Interviewer: The target is a UPF0587 protein, GA18326-like, from Nicotiana, possibly just one domain of it.

Target sequence: MKFLLQISAELENVCSLRPDGNGGVNSVTMPYFFHLNCEKCGEITDEQCTYLNQRVNHKGKTYNHVLKCKGCDRVGTVKLISGSGKEYTAADSGAYVPLMVFDVEGLLMHRYVFNGGWEVFPVSGNSIKVNLVGGGFVGDGVAPPVVRNLRSRFVRK

Starting minibinder: MTEEELKKILKKQFPDEIIKKHQVKNTLQQIEIYKGEEKEGEKIEGTYKPSFGLDDEDFQKLVKEYN

How does the binder sit?

Designer: Its second helix lies across the target's strands, with binder His22 against target Phe33 and binder Ile33 against target Val66 and Leu67. A short binder strand runs beside target Asn57. Every structure and outcome here is computed, and none is measured.

Interviewer: Do I9S, E37D and T47W together weaken or strengthen binding?

Designer: They weaken it, by prediction, leaving no reliable pose. Binder Glu37 hydrogen-bonds to target His58, which a shorter aspartate may not reach. Tryptophan could also disturb Thr47's backbone bond to target Asn57. The start remains our template.

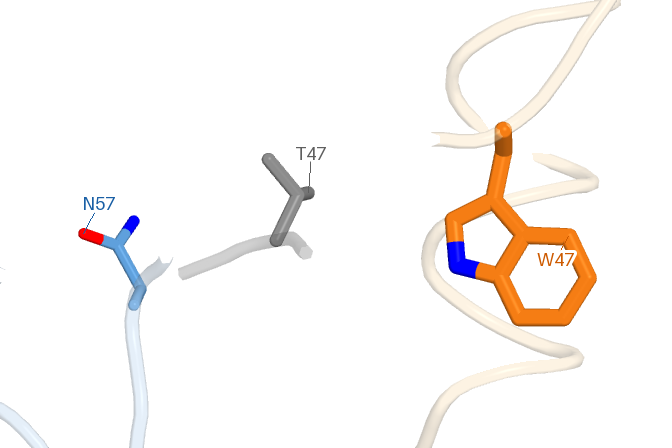
T47W overlaid on the template's pose near target Asn57, with the old side chain gray, the new orange and target residues blue. Each close-up shows one of several predicted models, with close polar atoms joined by dashes; the discussion ignores those that don't recur across predictions.

Interviewer: Should I prioritize Q13W, K25I and G53I?

Designer: No, predicted binding falls and the placement becomes uncertain. Of these binder positions, only Lys25 makes steady contact, through a salt bridge to target Asp46 and a hydrogen bond to Glu47's backbone. Isoleucine's side chain can make neither.

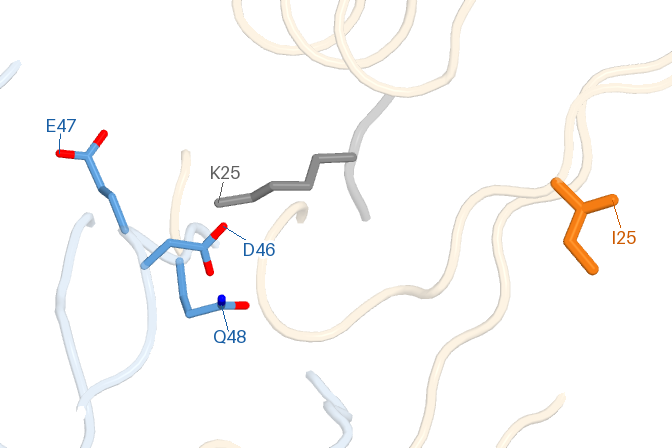
K25I overlaid on the template's pose, with target Asp46, Glu47 and Gln48.

Interviewer: Do K12N, Q13M and Y48T leave binding unchanged?

Designer: Yes, about unchanged in the prediction. The binder loses Tyr48's packing on target Val56, but shifts so that its Ile33 meets target Lys68 and its Ile44 meets target Lys59, perhaps compensating. We keep the template.

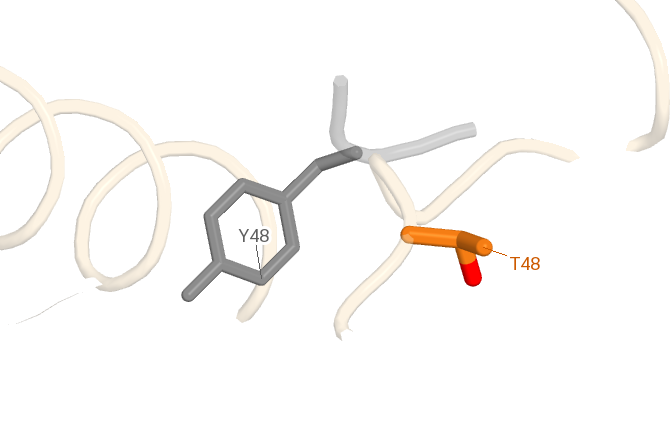
Y48T, with the old binder overlaid on the new pose.

Interviewer: If we swap in Q13Y, I18E and Q29N, does the binder hold on differently?

Designer: Yes, it's expected to lose hold, with no dependable pose. Binder Ile18 packs on target Phe33 and Asn115, where a charge may be unwelcome. Shortening binder Gln29 may also break its hydrogen bond to target Gln48.

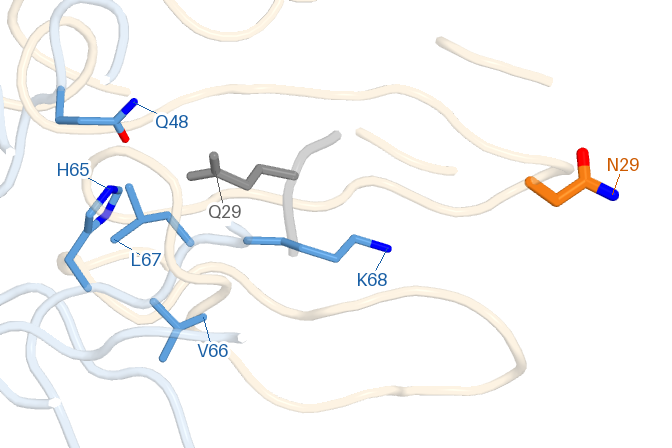
Q29N overlaid on the template's pose, with target Gln48 and His65 through Lys68.

Interviewer: Are Q13Y, H22Y and E37S likely to strengthen binding?

Designer: No, they're predicted to weaken it, and the pose is unresolved. Binder His22 nestles among target Phe33, Glu47, Gln48 and Cys49, possibly too snugly for tyrosine. Serine at 37 may fall short of target His58.

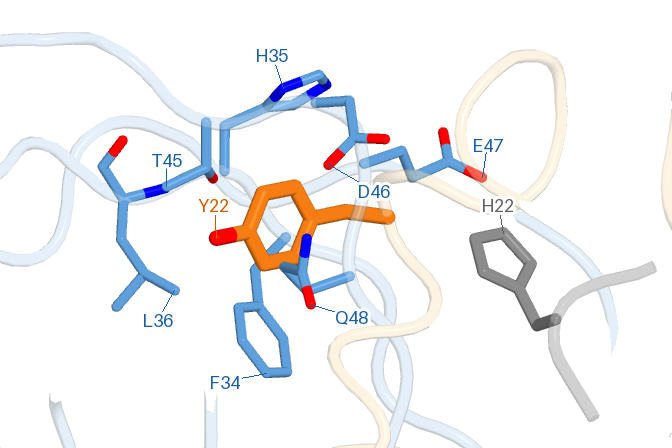
H22Y overlaid on the template's pose, with target residues including Asp46, Glu47 and Gln48.

Interviewer: Do F14H and E32L weaken or strengthen binding?

Designer: They strengthen predicted binding greatly, making this the template. Neither new side chain steadily touches the target, and binder Glu32's salt bridge to target Lys68 disappears. But the pose shifts: binder Gln30 bonds to target Val66's backbone, and binder Thr47 gains hydrogen bonds to target Asn57, while binder His22 leaves target Glu47. That reseating may explain the gain, though neither mutation can be credited alone.

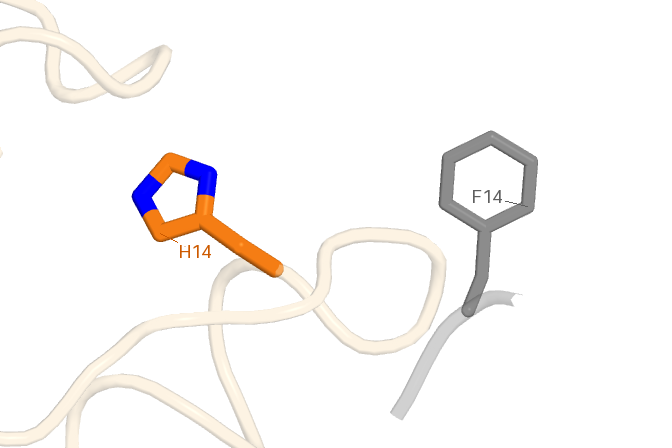
F14H, with the old binder overlaid on the new pose.

Interviewer: Should I prioritize G36S, E45K and P50G?

Designer: No, predicted binding drops sharply, without a trustworthy pose. Contacts explain little, since only binder Pro50 even grazes the target, at Asn53 and Gln54. Replacing rigid proline with glycine might loosen the loop after the binder's strand.

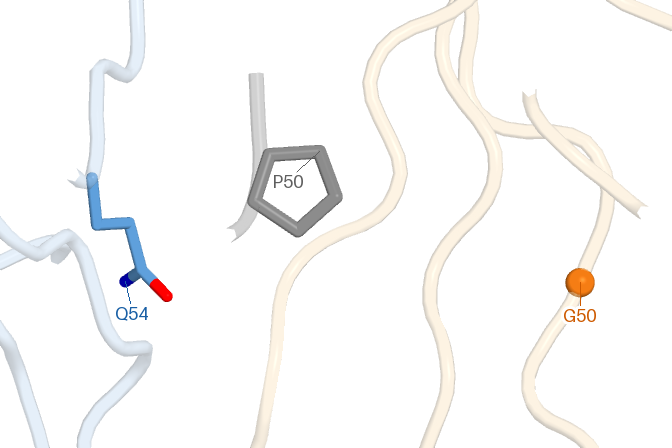
P50G overlaid on the template's pose, with target Gln54.

Interviewer: Do Q23L, Q29M and S51R leave binding unchanged?

Designer: No, computed binding goes far down and the docking is unclear. Binder Gln23 and Ser51 both rest on target Tyr51, where arginine may be too large. Methionine would also give up binder Gln29's hydrogen bond to target Gln48.

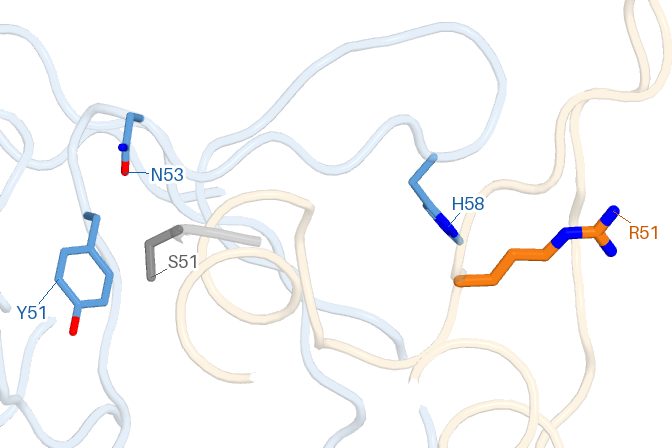
S51R overlaid on the template's pose, with target Tyr51, Asn53 and His58.

Interviewer: With H22N, E37I and P50L, does the binder hold on differently?

Designer: Yes, it's predicted to hold far less well, with no settled position. Binder His22 now packs on target Phe33, Cys49 and Tyr51 and hydrogen-bonds to that tyrosine. Asparagine lacks the ring for such packing. The other two positions only brush the target, though losing proline could matter.

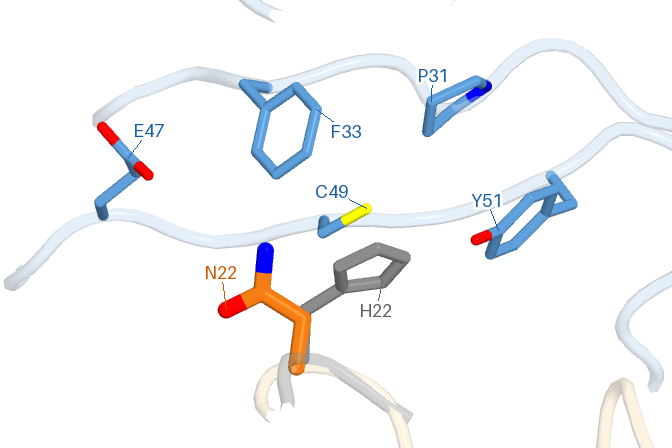
H22N overlaid on the template's pose, with target residues including Phe33, Cys49 and Tyr51.

Interviewer: Are Q30Y, K49F and P50K likely to strengthen binding?

Designer: No, they're expected to weaken it greatly, and no clear pose emerges. Binder Gln30 packs on target Val56 and bonds to Val66's backbone, a fit tyrosine may spoil. Binder Lys49 pairs backbones with target Arg55, and altering it and the neighboring proline might unsettle that pairing.

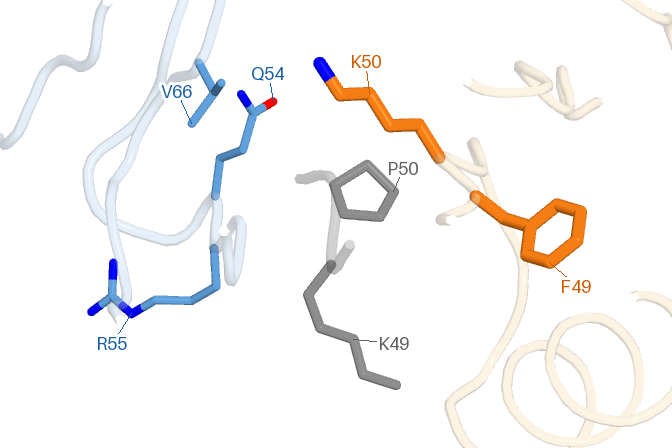
P50K and K49F overlaid on the template's pose, with target Gln54, Arg55 and Val66.

Interviewer: Do K25Y and Y34F weaken or strengthen binding?

Designer: They weaken predicted binding severely and leave the pose in doubt. Binder Tyr34 has no steady target contact, so I suspect the loss of Lys25's charge opposite target Asp46, as with isoleucine earlier.

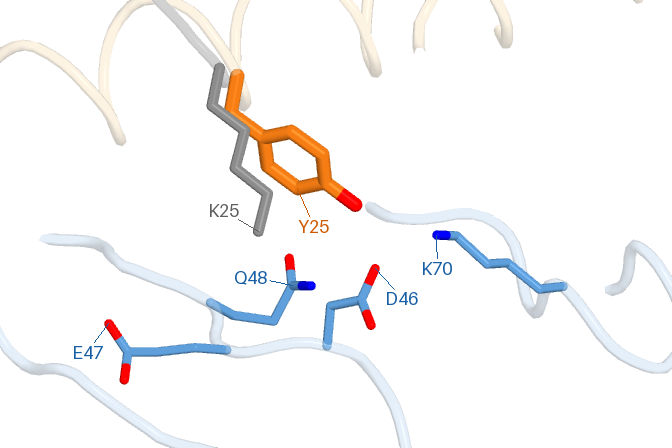
K25Y, with target Asp46, Glu47, Gln48 and Lys70.

Interviewer: Should I prioritize H14F, T27V and E45K?

Designer: Yes, predicted binding rises, and this becomes the template. None of these binder positions makes steady contact before or after, so the interface doesn't explain it. Evidently His14 isn't essential, and Lys45 is acceptable in this combination.

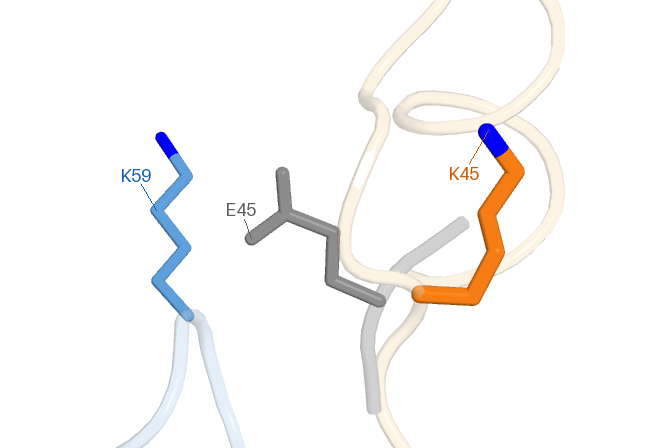
E45K, with target Lys59.

Interviewer: Do L32E, G36S and D56E leave binding unchanged?

Designer: No, modelled binding goes up, and we carry all three forward. Binder Ser36 hydrogen-bonds to target Lys68, which glycine has no side chain to do, and binder Glu42 gains packing on target Lys59. The serine plausibly helps, but it isn't tested alone. The restored Glu32 doesn't recover its salt bridge.

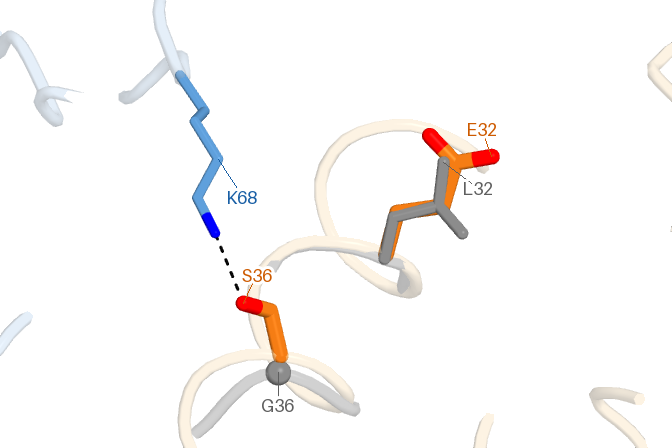
G36S and L32E, with target Lys68.

Interviewer: If we swap in E40I, I44T and S51T, does the hold change?

Designer: Not really, the prediction is about the same, so the template stays. Binder Thr44 still packs on target Lys59, and Thr51 touches target Asn53 and Gln54 as well as Tyr51. Those additions may offset binder Glu42 losing its packing on target Lys59.

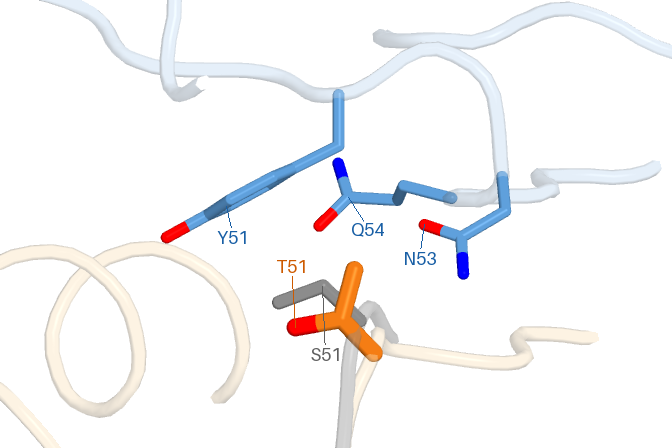
S51T, with target Tyr51, Asn53 and Gln54.

Interviewer: Are Y48W and S51Y likely to strengthen binding?

Designer: No, they're predicted to weaken it greatly. Binder Tyr48 hydrogen-bonds to target Gln54 and packs on it and Val56, whereas tryptophan keeps only the Gln54 packing. The binder's new tyrosine bonds to target Gln54, but the backbone bond to target Asn57 moves from binder Thr47 to Lys45. The added bulk may displace the strand.

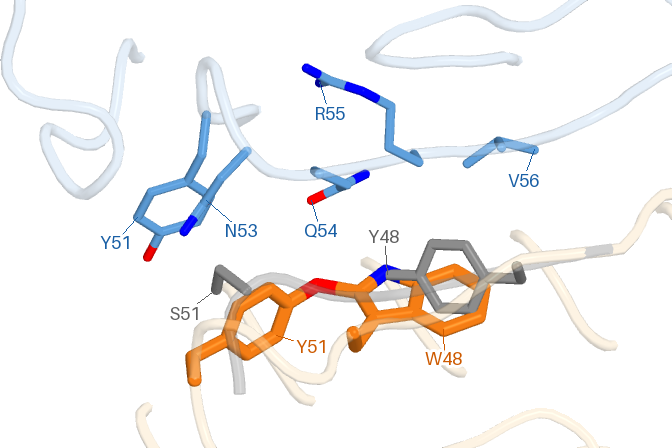
S51Y and Y48W, with target Tyr51 and Asn53 through Val56.

Interviewer: Do N26D, Y48H and S51T weaken or strengthen binding?

Designer: They weaken it greatly in the prediction. Binder Asn26 bonds to target Gln54 and Cys49's backbone, while aspartate trades the Cys49 bond for one to target His65. Binder His48 only skims the target, Thr51 loses contact, and the strand's backbone bonds to target Asn57 and Arg55 both go. Thr51 is tolerated in another variant, so I suspect the other two mutations.

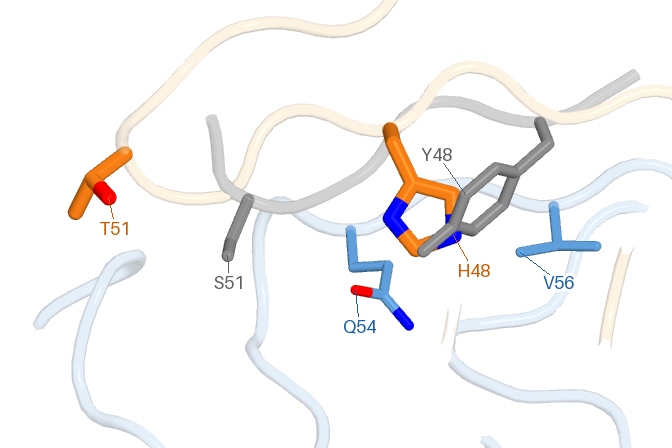
Y48H and S51T, with the old binder overlaid on the new pose, beside target Gln54 and Val56.

Interviewer: Which design comes out best?

Designer: The template carrying T27V, G36S, E45K and D56E relative to the start. Its predicted binding is far better, and its interface is confidently modelled.

Final sequence: MTEEELKKILKKQFPDEIIKKHQVKNVLQQIEIYKSEEKEGEKIKGTYKPSFGLDEEDFQKLVKEYN

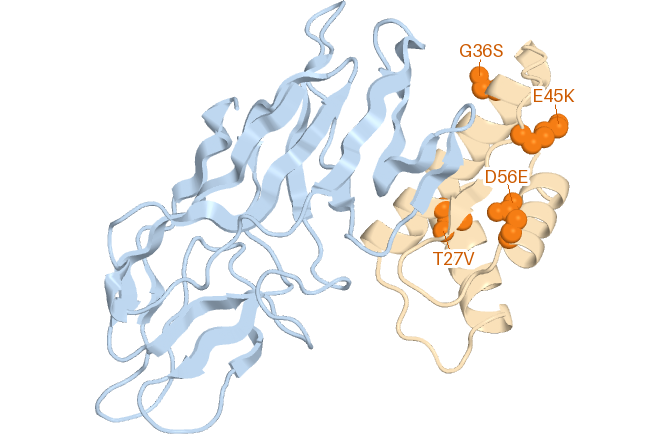
The final complex, with the target pale blue, the binder pale orange and side chains differing from the start as orange spheres.

Interviewer: What does this target want from a binder?

Designer: The predictions favor a largely polar helix beside a paired strand, though grouped mutations make individual preferences inferences. On the binder's helix, they favor histidine at 22 against target Phe33 and Tyr51, and a positive charge at 25 for target Asp46. Amides at 26, 29 and 30 bond to target Cys49, Gln48 and Val66, respectively. Hydrophobic Ile33 covers target Val66 and Leu67, small polar Ser36 meets target Lys68, and the longer Glu37 reaches target His58.

On the binder's strand, they favor backbone pairing from 47 and 49 to target Asn57 and Arg55. Tyrosine at 48 suits the final pose, although threonine is tolerated in the starting design. Just beyond, they favor proline at 50 and a small residue at 51. They disfavor removing the charge at 25, adding bulk at 22, 30 or 51, and disturbing the strand pairing.